# Designing a minibinder for the molybdopterin synthase catalytic subunit

The target is the molybdopterin synthase catalytic subunit of *Luteibacter anthropi*.

Target sequence: MMEVLFHTPLAVEPMLELHAHPECGGLALFVGTVRDHHEGRQVWRLRYTAYEPVAARVIREVEATTKERFGVPYVRIAHRLGDLIIGDVAIVCVVRAPHRAEAFEACRYAVDAVKHGAPIWKEEFYADGSSAFVEGCCIRDDGHDVPHVSPRHPKHTSHG

Starting binder: EEKEIKRFVKFSKKELKNLAKDGGFSEEEVEEYEEIFDVFVEFARKFAKKAAEDSDDGGDSKSKKKFRKQVRSFLKKFLRTVRFKVDLRRQRQ

The predicted pose of the binder on its target:
């Protein structure tokens, strides 16, 4: 049974299994890292908290569903918990597939599914010493207005 | 304050049952999620208390508001997880 939640830094290279999938020519990798700002506020660090029994179950179900839905032989997702600083890796998703098209599609689906369904919370700590729990919103720019920092008016309840 | 949290917890548990039943979960599955939810409420209270203490100990009003907001956030996400599990079941069709 593979671990999917880690309280220590994520190691990307072992997850790739480069030499274990000779029939696969497609490898898709998503690495989510901690940014130095969110919605105009300067973020100094963040903390991921999870209800681990359910979060682990959901992530494993996403791995299995993604393999079935896209017909790919390997899907691996790891999420970091605890305190992270700028540039730290928060989430990794690896897909191995015969060709690149299904690799990318499966990877996108799996990451979106985990962010939507897993009970993992992100707390952002800002330069002014305040903090806020934020939702993992996927729409931020171009297809939407960037919310200003202060007006307490994000698209949902949280603004950060 | 504590009364508001207890009311929200009760409401959320009712919503969990409705979501699970409407989503085709068996009675055993609904019972399992209800038990998990009860344990999760204690998790949510514990972490919300720590978060309120860590970030701002200034005013009682600000600390209590942050605590309530965080408990609600934890419970809303748990309900989202249940809804997500319903969606996954639907995809198996």
């Amino acid at each position: 049974m593979m671990e999917v939640l880690f309280h220590t830094p994520l190691a990307v290279e072992p997850m790739l299994e480069l030499h274990a999938h000779p029939e696969c020519g497609g490898l898709a990798l998503f690495v989510g890292t901690v940014r130095d700002h969110h919605e105009g506020r300067q973020v100094w660090r963040l903390r991921y908290t999870a209800y681990e029994p359910v979060a682990a179950r959901v992530i494993r179900e996403v791995e299995a569903t993604t393999k079935e839905r896209f017909g790919v032989p390997y899907v691996r997702i790891a999420h970091r918990l605890g305190d992270l600083i700028i540039g730290d890796v928060a989430i990794v998703c690896v897909v191995r597939a015969p060709h690149r098209a299904e690799a990318f599609e499966a990877c996108r689906y799996a990451v979106d599914a985990v962010k939507h369904g897993a009970p993992i919370w992100k707390e952002e700590f800002y330069a002014d010493g305040s903090s806020a729990f934020v939702e993992g919103c996927c729409i931020r720019d171009d297809g939407h207005d960037v919310p200003h920092v202060s007006p307490r008016h994000p698209k949902h309840t949280s603004h950060g | 304050e504590e009364k508001e949290i207890k009311r929200f917890v009760k409401f959320s548990k009712k919503e969990l049952k409705n979501l699970a039943k409407d989503g085709g979960f068996s009675e055993e599955e609904v019972e399992e999620y209800e038990e998990i939810f009860d344990v999760f409420v204690e998790f949510a209270r514990k972490f919300a208390k720590k978060a309120a203490e860590d970030s701002d100990d200034g005013g009682d009003s600000k600390s209590k508001k942050k605590f309530r907001k965080q408990v609600r956030s934890f419970l809303k996400k748990f309900l989202r997880t249940v809804r997500f599990k319903v969606d996954l079941r639907r995809q198996r069709q």

All structures and outcomes here are predictions from computer models, untested in the lab.

## 1. What does asparagine do in place of Ser73?

Ser73, in the binder's third helix, only grazes the target's Trp121. With asparagine, predicted affinity rises, and this design becomes the parent for subsequent substitutions.

Asn73 brushes target Glu135 instead. Binder Ile36 gains contact with target Tyr51, while Ala51 and Lys77 lose packing against the target. These small rearrangements offer no clear explanation for the gain.

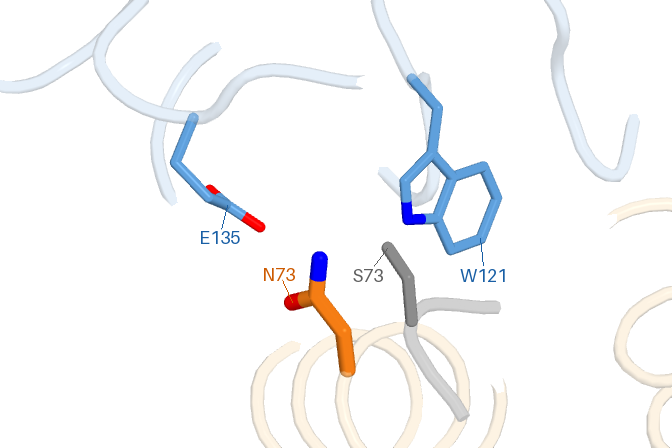
Asparagine (orange) in place of Ser73 (gray), with target Trp121 and Glu135 in blue. These views use one predicted model apiece and draw its polar contacts as dashes; the text follows the consensus of the predictions, so the two can differ.

## 2. How do methionine in place of Phe40 and phenylalanine in place of Leu88 fare?

Phe40, in the second helix, rests against target Tyr51 and Trp121, while Leu88, in the third, meets target Glu61 and Thr65. Predicted binding is much weaker, so the parent stays.

The binder shifts, bringing Met40 against target Val54 and Pro119, and Phe88 against Thr65 and Glu68. Losing an aromatic partner for two target rings may be costly, though the bulkier Phe88 could also be responsible.

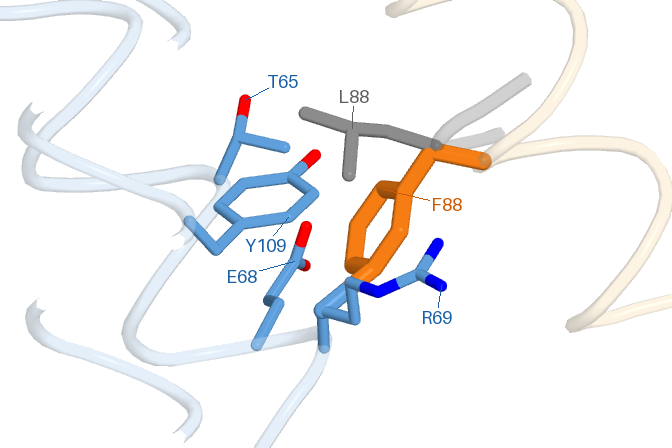
Phenylalanine in place of Leu88 near target Thr65, Glu68, Arg69 and Tyr109, with the parent overlaid on the new pose.

## 3. What about tyrosines in place of Ile36 and Arg80?

Binder Ile36 touches target Tyr51. Arg80 lies against target His116 and forms a salt bridge with Glu135. This design ranks far lower and is dropped.

Its placement on the target is too uncertain to read contacts from. One or both rigid rings may fit poorly.

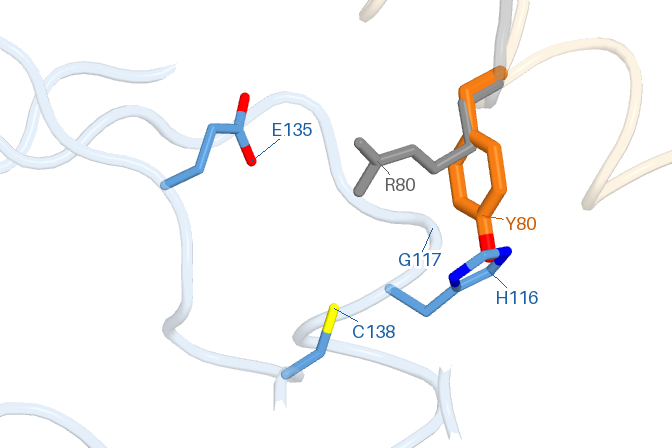
Tyrosine in place of Arg80, overlaid on the parent's pose near target His116, Gly117 and Glu135.

## 4. What follows from aspartate in place of Val39 and methionine in place of Asp87?

Binder Val39 contacts target Tyr51, whereas Asp87 has no consistent partner. The result is a better predicted binder and the new parent.

Met87 reaches target Val146, while Asp39 keeps only a light touch on Tyr51, which also loses binder Ile36. The new greasy contact may outweigh these losses, but neither substitution is tested alone.

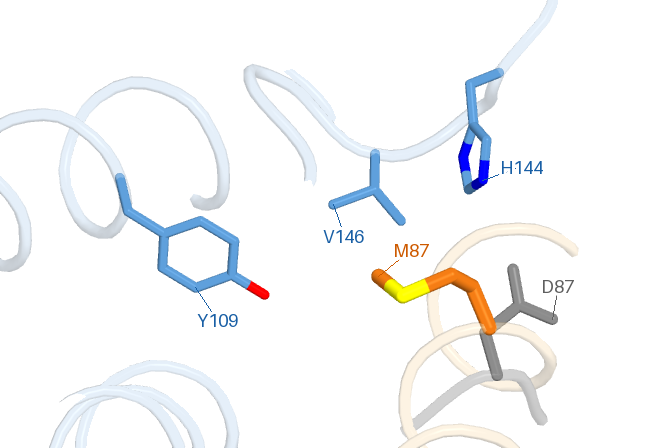
Methionine in place of Asp87, with target Tyr109, His144 and Val146.

## 5. What happens with alanine in place of Phe78?

Phe78, in the binder's third helix, leans on target Val54. Predicted affinity falls sharply, and the parent is kept.

No reliable bound arrangement emerges. Cutting the ring back to a methyl group probably leaves a hydrophobic gap, and may also loosen the binder's own helical packing.

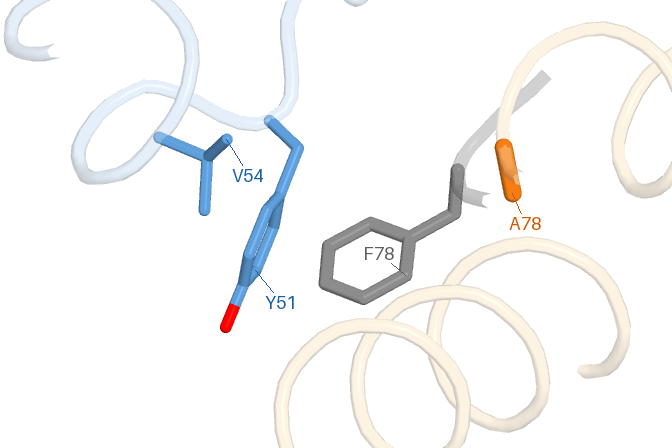
Alanine in place of Phe78, with target Tyr51 and Val54.

## 6. What do tryptophan in place of Tyr33 and threonine in place of Gln70 bring?

Tyr33, in the second helix, makes no lasting target contact, and Gln70, in the third, sits against target Phe133. Predicted binding is stronger, and both substitutions are carried forward.

Trp33 now reaches target Val54, while Thr70 scarcely meets Phe133. The larger ring plausibly covers more hydrophobic surface, although the gain belongs to the pair.

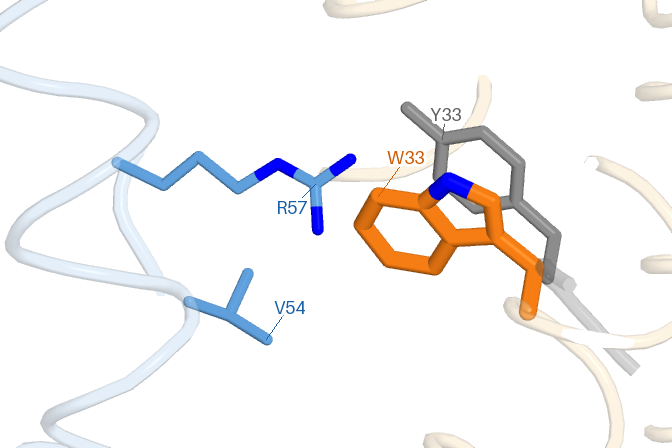
Tryptophan in place of Tyr33, with target Val54 and Arg57.

## 7. How do aspartate in place of Phe78 and leucine in place of Arg92 compare with the parent?

Binder Phe78 still contacts target Val54, and Arg92, near the chain's end, forms a salt bridge with target Glu68. The design is a far poorer predicted binder and is set aside.

The model cannot place it confidently. Like alanine, aspartate removes the ring at 78, and it puts a charge in a greasy setting. That could suffice, leaving the value of Arg92 unresolved.

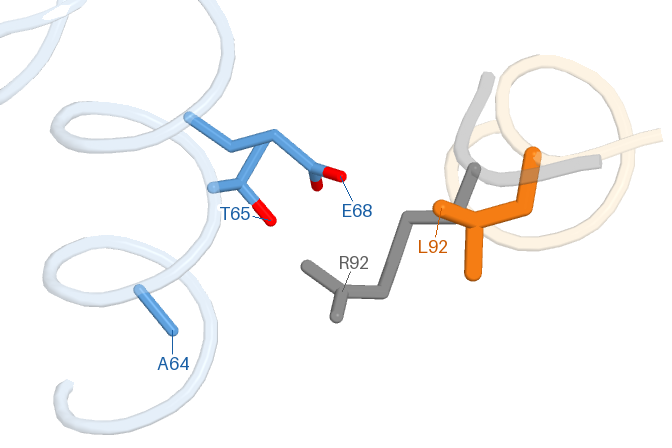
Leucine in place of Arg92, overlaid on the parent's pose near target Ala64, Thr65 and Glu68.

## 8. What do arginines do in place of Lys50 and Lys77?

Binder Lys50 has no stable target partner. Lys77 lies along target Trp121 and hydrogen-bonds to the backbone of Ile120. Predicted affinity is essentially unchanged, so the parent remains.

Arg50 also finds no partner. Arg77 keeps the Trp121 contact but bonds to the target backbone at Lys115, His116 and Ala118. Either long, positive side chain seems able to serve here.

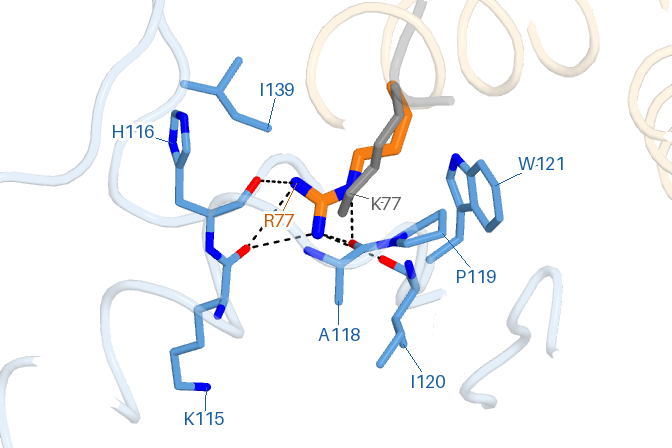
Arginine in place of Lys77, with target Lys115, His116, Ala118, Ile120 and Trp121.

## 9. Where do tyrosine in place of Phe43 and glutamine in place of Phe84 lead?

Binder Phe43 touches target Thr49 and Tyr51. Phe84 nestles among target Val58, Val62, Ala113, His116 and Gly117. This design ranks lower and goes no further.

Tyr43 hydrogen-bonds to the backbone of target Ala50, and Gln84 to that of Ala113 and Gly117. However, packing on Thr49, both valines and His116 disappears. The new bonds probably cannot repay the lost hydrophobic burial, though either substitution could contribute.

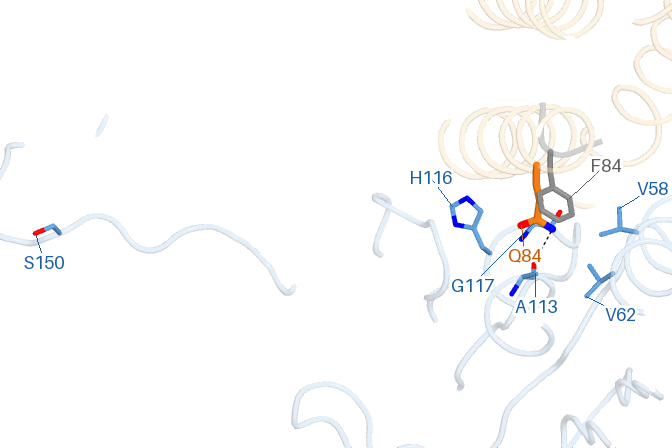
Glutamine in place of Phe84, with target Val58, Val62, Ala113, His116 and Gly117.

## 10. What comes of leucine in place of Lys66 and asparagine in place of Arg80?

Binder Lys66 skims target Ser131. Arg80 packs against target His116, bonds to its backbone and pairs with Glu135. Predicted binding holds about level, and the parent is retained.

The binder repositions, with Leu66 making no regular contact and Asn80 keeping only the backbone bond. The salt bridge therefore looks dispensable, perhaps offset by new packing between binder Lys77 and target Pro119. Its loss alone seems unlikely to explain design 3.

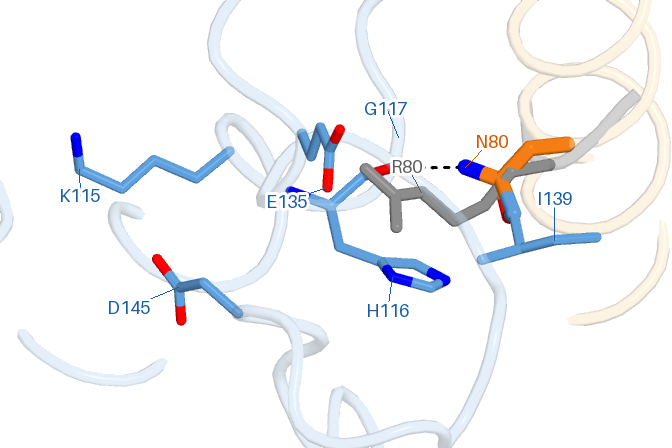
Asparagine in place of Arg80, with target His116, Gly117 and Glu135.

## 11. What is the effect of leucine in place of Lys77?

Binder Lys77 combines packing on target Trp121 with a hydrogen bond to the Ile120 backbone. Predicted affinity falls, and the lysine stays.

Leu77 still touches Trp121 but has no side-chain donor. The pose moves, and binder Phe78 loses target Val54. Since arginine is tolerated, the ability to reach and bond to the target backbone likely matters here.

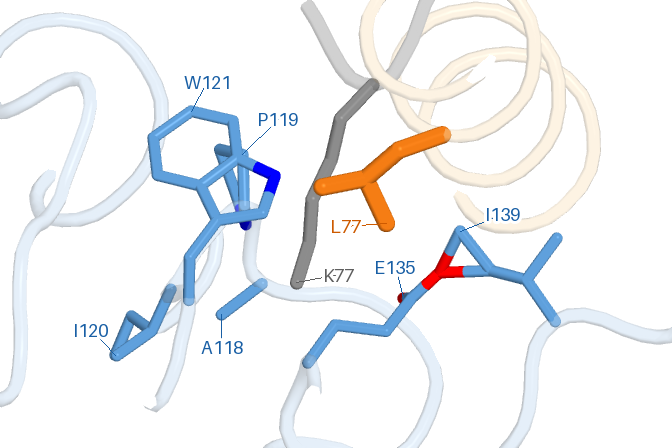
Leucine in place of Lys77, with target Ala118, Pro119, Ile120 and Trp121.

## 12. What about glutamine in place of Asn73 and methionine in place of Leu88?

In this parent, Asn73 grazes target Trp121, and Leu88 meets target Glu61 and Thr65. The design ranks about the same and is not adopted.

Gln73 lightly touches target Trp121 and Phe133. Met88 adds target Val62 to leucine's contacts, while binder Lys85 loses Val58. Flexible methionine appears to fit much as leucine does.

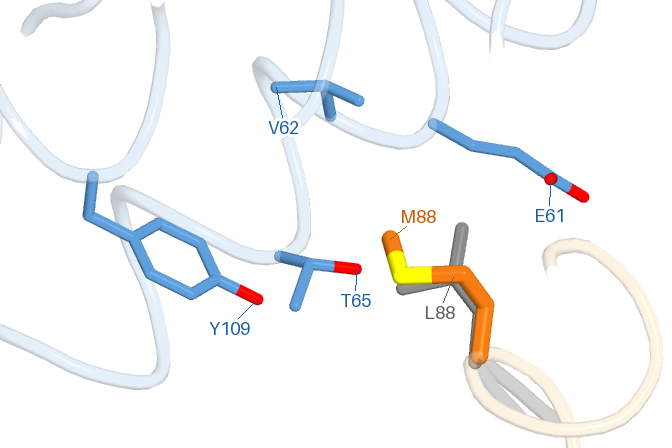
Methionine in place of Leu88, with target Glu61, Val62, Thr65 and Tyr109.

## 13. How does tyrosine fare in place of Glu32?

Glu32, in the binder's second helix, forms a salt bridge with target Arg57. Predicted affinity hardly moves, leaving the parent in place.

Tyr32 lies against Arg57 and hydrogen-bonds to it. This may be an even trade, or the position may simply contribute little.

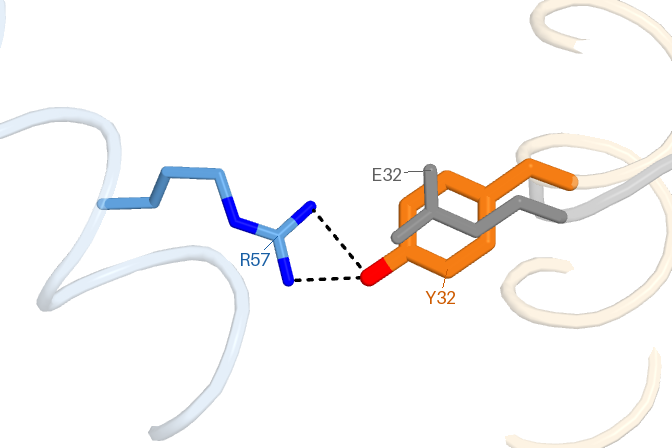
Tyrosine in place of Glu32, with target Arg57.

## 14. What happens with tryptophan in place of Phe74 and leucine in place of Phe84?

Binder Phe74 contacts target Trp121 and Phe133, while Phe84 occupies the patch around target Val58 and Gly117. Predicted binding is about as strong as before, and the parent stands.

Trp74 additionally reaches target Thr49. Leu84 keeps target Val58, Ala113 and Gly117 but loses His116 and Val62, the latter picked up by binder Leu88. The effects could cancel, but comparison with glutamine suggests that 84 mainly needs to be hydrophobic.

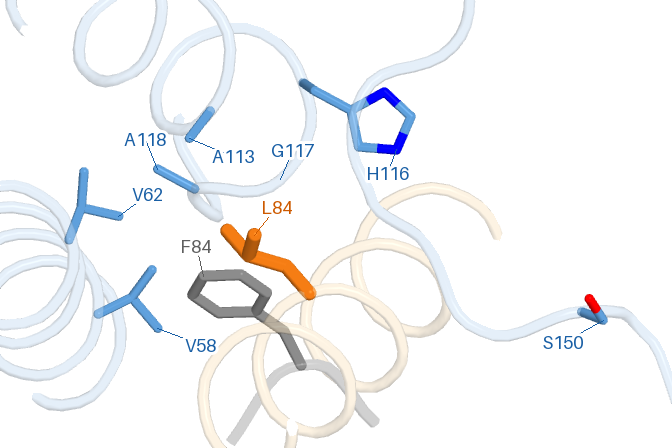
Leucine in place of Phe84, with target Val58, Val62, Ala113, His116 and Gly117.

## 15. What do glutamine in place of Glu32 and serine in place of Asp56 do?

Binder Glu32 pairs with target Arg57, and Asp56, in a loop, has no persistent target contact. The design ranks level with the parent, which is kept.

Gln32 lets go of Arg57, and Ser56 just brushes target Gly129. Together with the tyrosine result, this suggests the salt bridge adds little.

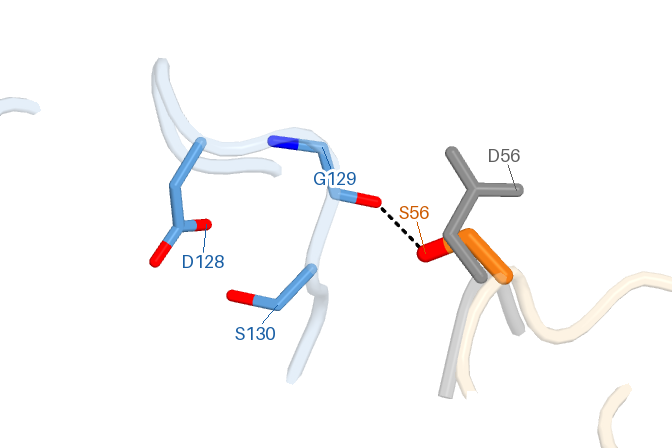
Serine in place of Asp56, with target Asp128, Gly129 and Ser130.

## What does this target want from a binder?

The best is design 6, which carries Trp33, Asp39, Thr70, Asn73 and Met87. It is a far better predicted binder than the starting sequence, with a confidently modelled interface, although Met87's contact with target Val146 is no longer evident.

Final binder: EEKEIKRFVKFSKKELKNLAKDGGFSEEEVEEWEEIFDDFVEFARKFAKKAAEDSDDGGDSKSKKKFRKTVRNFLKKFLRTVRFKVMLRRQRQ

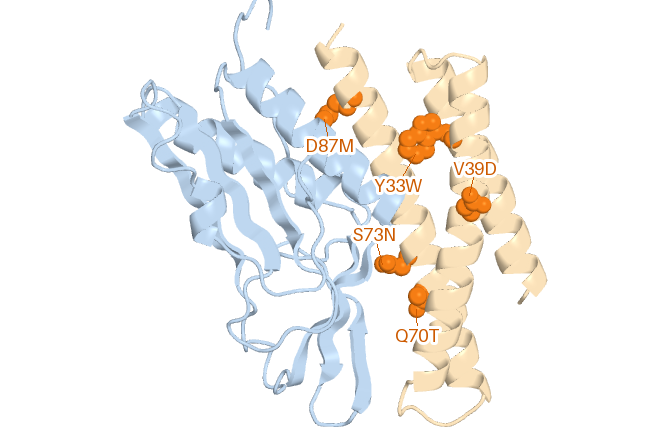
The final complex, with the target pale blue, the binder pale orange and the substituted side chains as orange spheres.

The predictions favor a largely aromatic face on the binder's second and third helices. Phe40, Phe43, Phe47 and Phe74 cover target Thr49, Tyr51, Trp121 and Phe133, while Trp33 and Phe78 meet target Val54. Phenylalanine or leucine at 84 suits the patch around target Val58 and Ala113, and leucine or methionine at 88 suits target Thr65.

Among polar contacts, the models favor lysine or arginine at 77, bonding to the target backbone. Binder Arg80 and Thr81 bond to the backbone nearby. The salt bridges from Glu32 and Arg80 appear replaceable, while those from Lys85 and Arg92 are never tested in isolation.

The clearest things to avoid are shrinking Phe78 and putting leucine at 77. Paired substitutions also caution against a polar residue at 84, methionine at 40 with phenylalanine at 88, and tyrosines at both 36 and 80.